Interviewer: The target is the FAD assembly factor SdhE from Pseudomonadota: MDDEIELRKLRWRCRRGMRELDQLLGRWLEQCWRQSPTHERALFLQLLDSEDDRLWRWFLGHEVPEDAGLADLIARIRALPD

The starting antibody Fv is: VH: QVQLVESGGGVVQPGRSLRLSCAASGFTISDDLMHWVRQAPGKGLEWVAVIFDNGNIKYSVDSVKGRFTISRDNSKNTLFLQMNSLRAEDTAVYYCAKEGLIFGSPLGLDVWGQGTTVTVSS VL: QSVLTQPPSVSAAPGQKVTISCSGSSSLDDDFKVSWYQQLPGTAPKLLIYDNNKRPSGIPDRFSGSKSGTSTTLGITGLQTGDEADYYCGTRDYSLAQWVFGGGTKLTVL

In silico complex, binder last:
């Protein structure tokens, strides 16, 4: 699959309608997607398939996902520099 | 009062350039995706270009690639369309529009300007 | 090869119901989201329906939307002469990274 076509699709998918969440998701996409291994890309796609209320609770630290891979990815996204 | 106002249209000869502006008031465009949409006389809507809140991500319709450049100045709350090498088929009313989101739901193009007219004729 | 296909015109009498179809091509993702726009004569387009079937604040409930697979529909009940306008469907086309509109449908209220 053409990585540039997938990246174009994902840029719109990161727009969830909350500024802080959109910035977190979009920043990881632009900084990390191209060099991420297949497993990490799959975790990010799984994250984007999650409901927005749940995503926000995870990023606020009010809830921890059961999947350890998702929890670790969320922590790495939060740690990215602005 | 949320509002978008386009300006910069006019009558020009083929091969010339125009720069359109779209000033926003009642909201800040810094978080929004912004679009240009045009409508030729008696025709339907044609999407022209989008610029993301990160001003480095932009896309446009193939017929204008290399000729039109969308840009934004968030400090002036203004969207621009630089139109070079204008052709007769670019004659249209040009609208700016905001792509909105309610948390969890894409809104589509929820705020539109009134349009500015570009006429390209000899 | 239109991404979104609409009939060029529809008509109905005041007080009646009309539907306007918008069919998505196979190039769209299965879960594409449609928005509908009303353009009254001489005016800018206005959002009527987003996310297939939701109404923005201020749009009366006689306007409705639905989607089943690639087939999408705008429904207008209790037709008024003021509903006479052009109607467009629109969506994101992720494969081309473009927004697209249907060709438009002229509604005549007779």
């Amino acid at each position: 699959m053409d990585d540039e076509i997938e990246l174009r699709k994902l840029r719109w998918r990161c727009r969830r309608g909350m500024r802080e969440l959109d910035q977190l998701l979009g920043r990881w996409l632009e900084q990390c997607w191209r060099q991420s291994p297949t497993h990490e890309r799959a975790l990010f796609l799984q994250l984007l398939d999650s409901e927005d209320d749940r995503l926000w609770r995870w990023f606020l630290g009010h809830e921890v996902p059961e999947d350890a891979g998702l929890a670790d990815l969320i922590a790495r996204i939060r740690a990215l520099p602005d | 009062q949320v509002q978008l106002v386009e300006s910069g249209g006019g009558v020009v000869q083929p091969g010339r350039s125009l720069r359109l502006s779209c000033a926003a008031s009642g909201f800040t465009i810094s978080d929004d995706l912004m679009h240009w949409v045009r409508q030729a006389p008696g025709k339907g809507l044609e999407w022209v270009a989008v610029i993301f809140d990160n001003g480095n991500i932009k896309y446009s319709v193939d017929s204008v690639k290399g000729r039109f450049t969308i840009s934004r100045d968030n400090s002036k709350n203004t969207l621009f369309l630089q139109m070079n090498s204008l052709r007769a088929e670019d004659t249209a009313v040009y609208y700016c529009a905001k792509e909105g989101l309610i948390f969890g739901s894409p809104l589509g193009l929820d705020v539109w300007g009134q349009g500015t007219t570009v006429t390209v004729s000899s | 090869q239109s991404v979104l296909t609409q009939p060029p015109s529809v008509s109905a009498a005041p007080g009646q119901k009309v539907t306007i179809s918008c069919s998505g091509s196979s190039s769209l993702d299965d879960d594409f989201k449609v928005s509908w726009y009303q353009q009254l004569p001489g005016t800018a387009p206005k959002l009527l329906i987003y996310d297939n079937n939701k109404r923005p604040s201020g749009i009366p409930d006689r306007f409705s939307g639905s989607k089943s697979g690639t087939s999408t529909t705008l429904g207008i009940t209790g037709l008024q002469t003021g509903d006479e306008a052009d109607y467009y469907c629109g969506t994101r086309d992720y494969s081309l990274a473009q927004w697209v509109f249907g060709g438009g449908t002229k509604l005549t209220v007779l």

Where do they meet?

Designer: At an arginine-rich patch of SdhE, including helical R8, K9, R11, W12 and R19 and the loop from R15 to G17. HC and LC mark the antibody's heavy and light chains, each numbered sequentially. All structures and binding effects here are predictions, so experiments could show something different.

Interviewer: What happens with HC I57L in CDR-H2 and LC Y94K in CDR-L3?

Designer: Predicted affinity is lower. HC I57 originally rests against target R11, and LC Y94 against target W12. This candidate has no reliable pose, so its contacts cannot tell us which mutation matters.

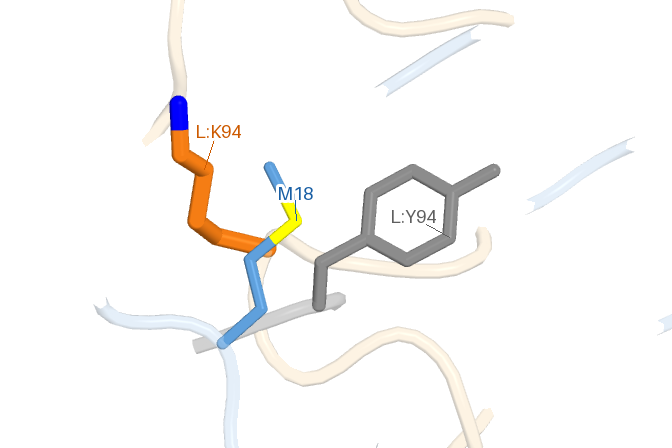
LC Y94K near target M18, with the old binder overlaid on the new pose, the old side chain gray, the new one orange and the target blue. Only one of the repeated predictions is pictured each time, with dashes for its possible hydrogen bonds; the text counts only contacts that most of the models share.

Interviewer: And HC D53Y, in CDR-H2?

Designer: It is predicted to destabilize the complex. The aspartate forms a salt bridge with target R15. The tyrosine's placement is uncertain, but losing that charge pair is a plausible cause.

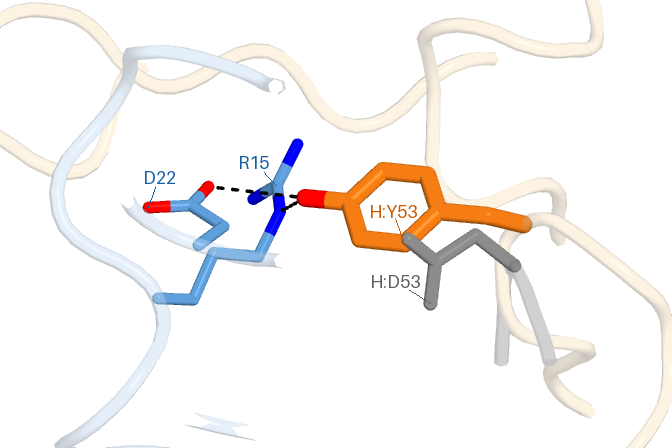
HC D53Y with target R15 and D22.

Interviewer: What if HC D53Y comes with LC Y94F?

Designer: The pair is also expected to reduce affinity. Phenylalanine retains a ring that could meet target W12, but the charge facing target R15 is again missing. The new contacts are unresolved.

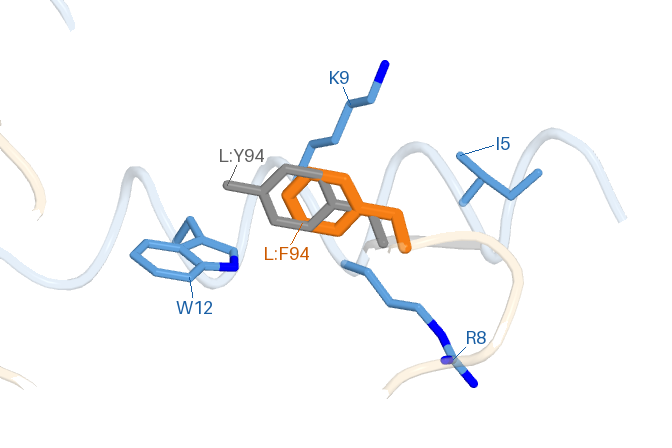
LC Y94F with target R8, K9 and W12, the old binder overlaid on the new pose.

Interviewer: How does HC G104A in CDR-H3 fare?

Designer: Its predicted affinity is lower. The glycine only grazes target D52, and the alanine cannot be placed reliably. Perhaps the loop needs glycine's flexibility or small size, though the contacts don't establish that.

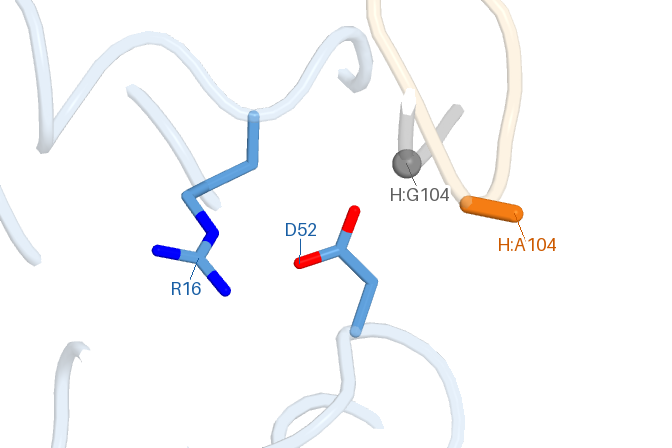
HC G104A with target R16 and D52.

Interviewer: And next door, HC F103K?

Designer: Predicted affinity is about the same, so the working design keeps phenylalanine. Its contact with target M18 gives way to a lysine brushing target D52, and HC D31 loses contact with target R19. The ring seems dispensable here.

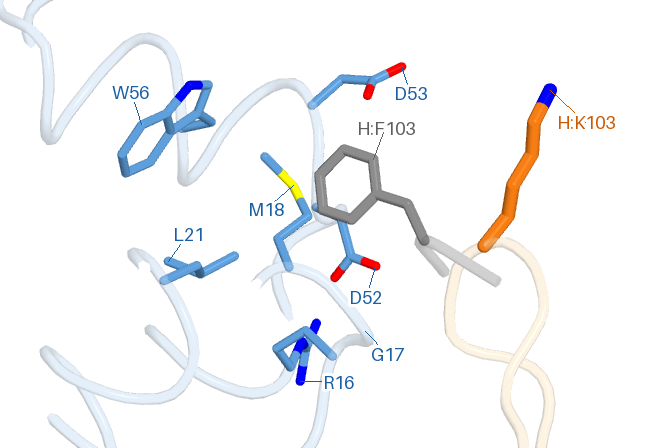
HC F103K with target M18, D52 and their neighbors.

Interviewer: What about HC I57Q with HC F103V?

Designer: Together they are predicted to destabilize the complex. The original residues lie against target R11 and M18, respectively. One replacement is more polar and the other smaller, but without a dependable pose their effects remain unclear.

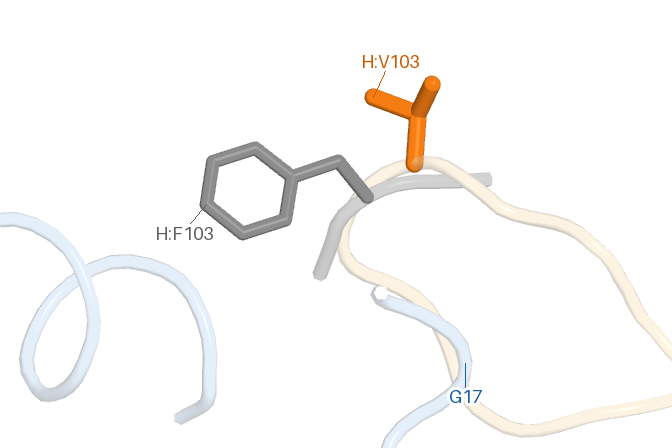
HC F103V near target G17, the old binder overlaid on the new pose.

Interviewer: And HC I57N with HC F103L?

Designer: Again, predicted affinity is lower. Whether the contacts with target R11 and M18 survive is unknown. Each candidate replacing HC I57 fares worse, suggesting that its shape suits target R11, but each also carries a second mutation.

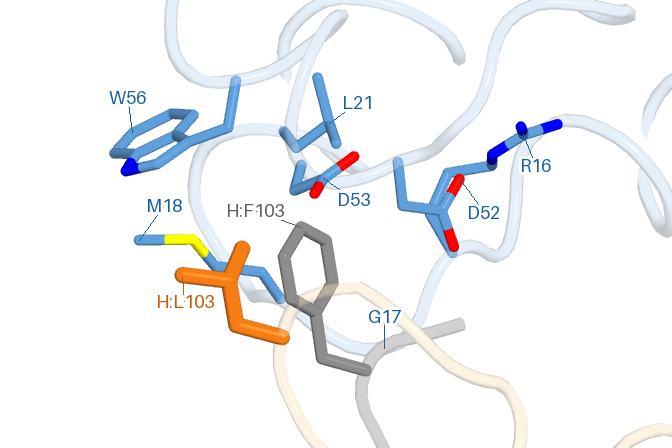
HC F103L with target M18, L21 and their neighbors.

Interviewer: What comes of HC L33N in CDR-H1 with HC L101V in CDR-H3?

Designer: Predicted affinity is far higher, and this becomes the working design. HC L33 lay against target W12 and R15, whereas the asparagine touches R15 and hydrogen-bonds to it. HC L101 met target G17, while the shorter valine fits along R15, R16 and G17.

The pose shifts too. Target R15 gains a salt bridge with HC D32 and a backbone hydrogen bond from HC E99. HC V50 and HC Y59 lose contact with target W12 and R8, respectively, and HC D53 approaches the like-charged target D22. A better polar setting for R15 probably outweighs those costs, though neither mutation can be credited alone.

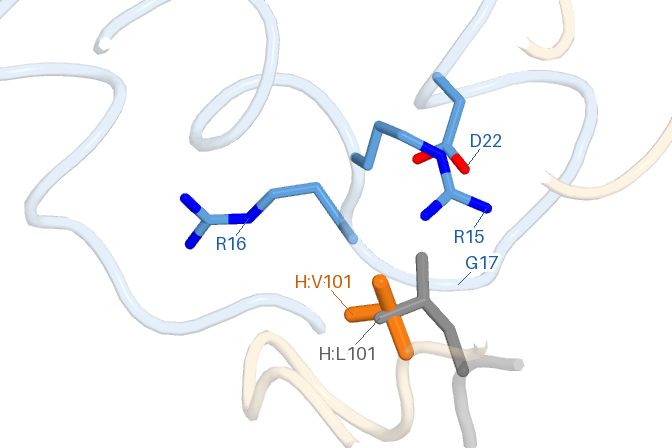
HC L101V with target R15, R16, G17 and D22.

Interviewer: On that background, what do HC F52P in CDR-H2 and LC Y94N do?

Designer: They are expected to reduce affinity sharply. In the working design, HC F52 covers target R11 and W12, while LC Y94 lies along target R8, K9 and W12 and makes a backbone hydrogen bond to R8. The new arrangement is uncertain, but removing both rings probably strips packing from W12, and proline may distort the loop.

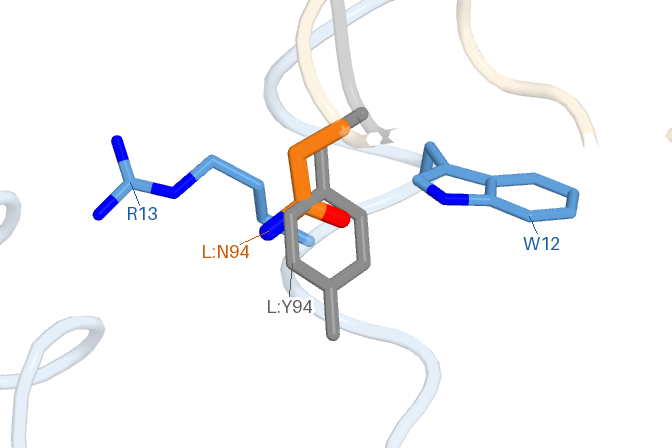
LC Y94N with target W12 and R13, the old binder overlaid on the new pose.

Interviewer: How about LC D29R in CDR-L1 with LC R92L in CDR-L3?

Designer: This candidate is predicted to destabilize the complex. The LC D29 salt bridge with target K9 becomes an encounter between positive charges, while leucine keeps the LC 92 contact with target W12. HC E99 gains a salt bridge with target R15, and LC Y94 loses its packing against target R8. Repulsion is a likely cause, although it isn't isolated.

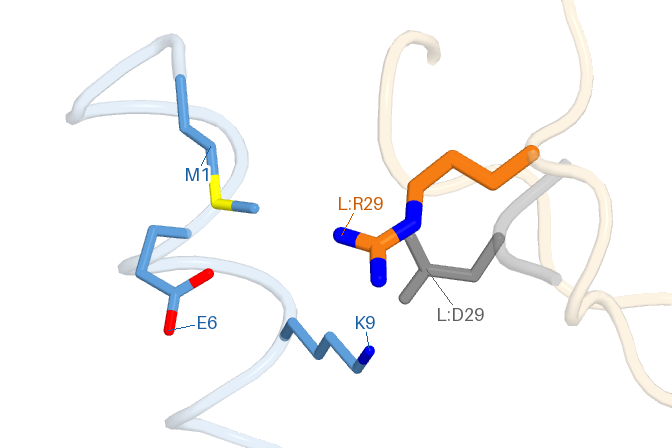
LC D29R with target M1, E6 and K9.

Interviewer: And HC Y59F in CDR-H2 with LC D31L in CDR-L1?

Designer: Predicted affinity is much lower. HC Y59 touches target W12 and hydrogen-bonds to target R11, and LC D31 pairs with the charge of target K9. No trustworthy pose emerges, but the replacements lack the hydroxyl and the carboxylate, so either loss could contribute.

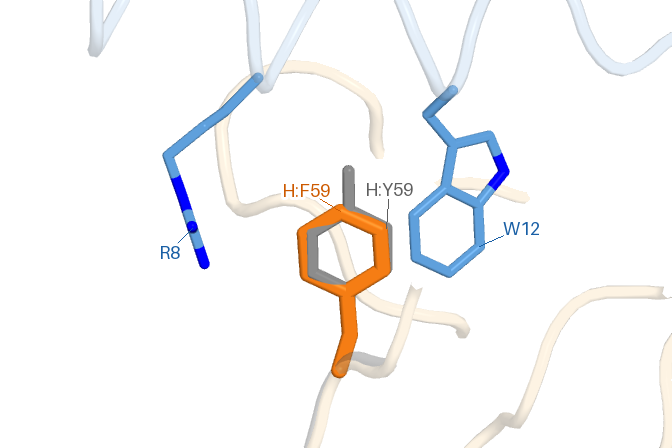
HC Y59F with target R8 and W12, the old binder overlaid on the new pose.

Interviewer: What does LC R92I do alone?

Designer: It is expected to enhance affinity, and it joins the working design. Both side chains contact target W12, so the contacts alone don't explain the gain. Isoleucine may fit the indole ring better, and it removes a positive charge facing an already positive site.

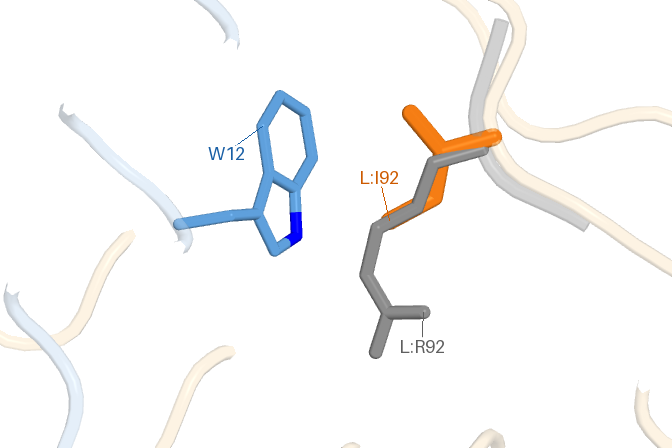
LC R92I with target W12.

Interviewer: What about HC T28D, in CDR-H1?

Designer: Predicted affinity is essentially unchanged, and threonine stays. A glancing contact with target R19 becomes a salt bridge. The cost of drawing both charges away from water may cancel their attraction.

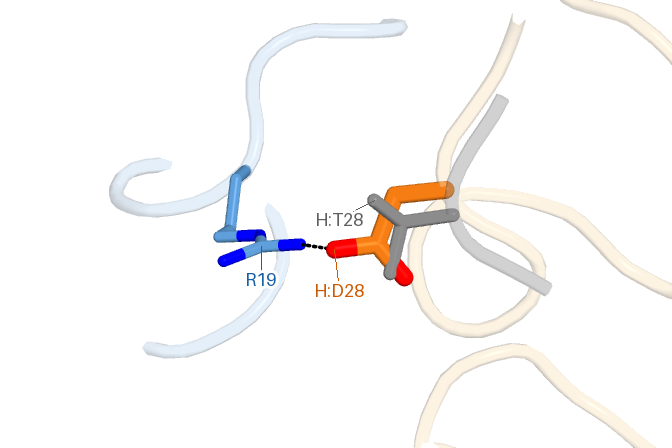
HC T28D with target R19.

Interviewer: And HC N33A with HC V101I?

Designer: They are predicted to destabilize the complex greatly. Alanine still touches target R15, and isoleucine still spans target R15 to G17. However, the HC D32 salt bridge with target R15 disappears, as does the hydrogen bond between the backbones of HC G104 and target R16. A new hydrogen bond from HC D31 to the backbone of target R19 apparently cannot compensate. The asparagine and valine together may let their neighbors sit at bonding distance.

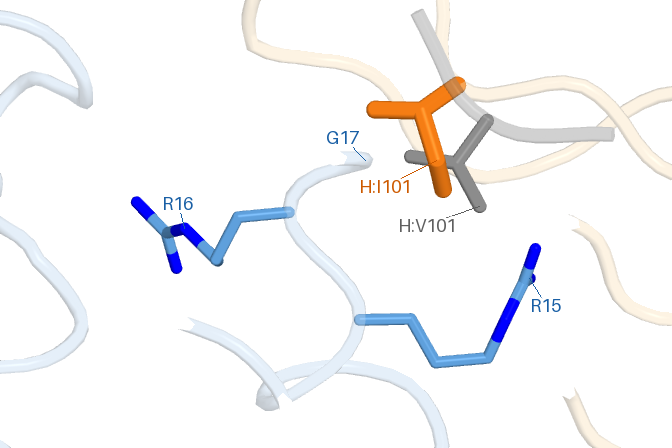
HC V101I with target R15, R16 and G17.

Interviewer: How do HC F52H and LC I92M fare?

Designer: Their predicted affinity is far lower. Histidine keeps the contacts with target R11 and W12, and methionine the one with W12. That tryptophan gains packing from HC E99 and loses it from HC Y59. These modest changes hardly explain so large a drop, though a more polar ring and a more flexible chain may enclose it less well.

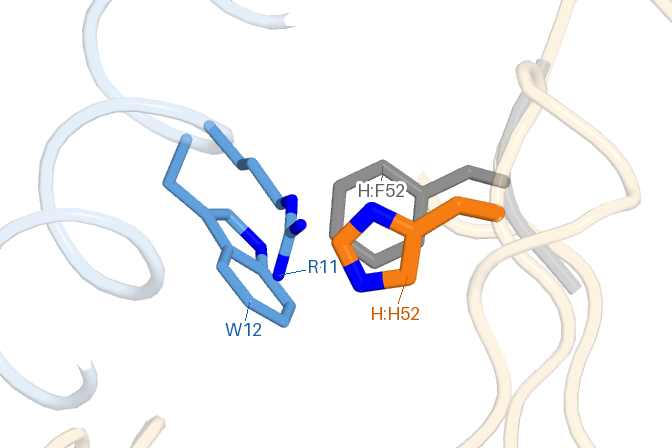
HC F52H with target R11 and W12.

Interviewer: Which design comes out best overall?

Designer: The one carrying HC L33N, HC L101V and LC R92I, with a confidently modelled interface and far higher predicted affinity than the start. Its sequence is: VH: QVQLVESGGGVVQPGRSLRLSCAASGFTISDDNMHWVRQAPGKGLEWVAVIFDNGNIKYSVDSVKGRFTISRDNSKNTLFLQMNSLRAEDTAVYYCAKEGVIFGSPLGLDVWGQGTTVTVSS VL: QSVLTQPPSVSAAPGQKVTISCSGSSSLDDDFKVSWYQQLPGTAPKLLIYDNNKRPSGIPDRFSGSKSGTSTTLGITGLQTGDEADYYCGTIDYSLAQWVFGGGTKLTVL

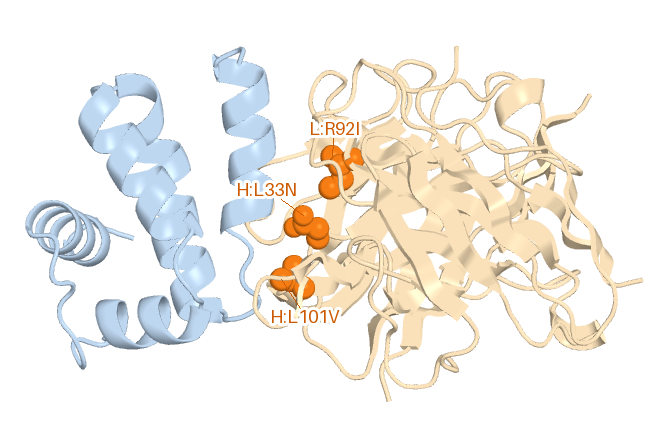
The final complex, with SdhE pale blue, the antibody pale orange and the side chains that differ from the start as orange spheres.

Interviewer: So what does this target want from a binder?

Designer: The predictions favor aromatic and branched nonpolar side chains around target W12, supplied by HC F52, HC Y59, LC Y94 and LC I92, with HC I57 beside target R11. They favor acids facing the positive charges: HC D32 and HC D53 at target R15, HC D31 at target R19, and LC D29 and LC D31 at target K9. Along the target loop, they prefer polar HC N33 paired with compact HC V101, and glycine at HC 104.

They argue against removing the acids facing target R15 or K9, placing positive charge near K9, or trading away the rings around W12, though much of that evidence comes from paired mutations. An extra salt bridge at target R19 brings no clear predicted benefit.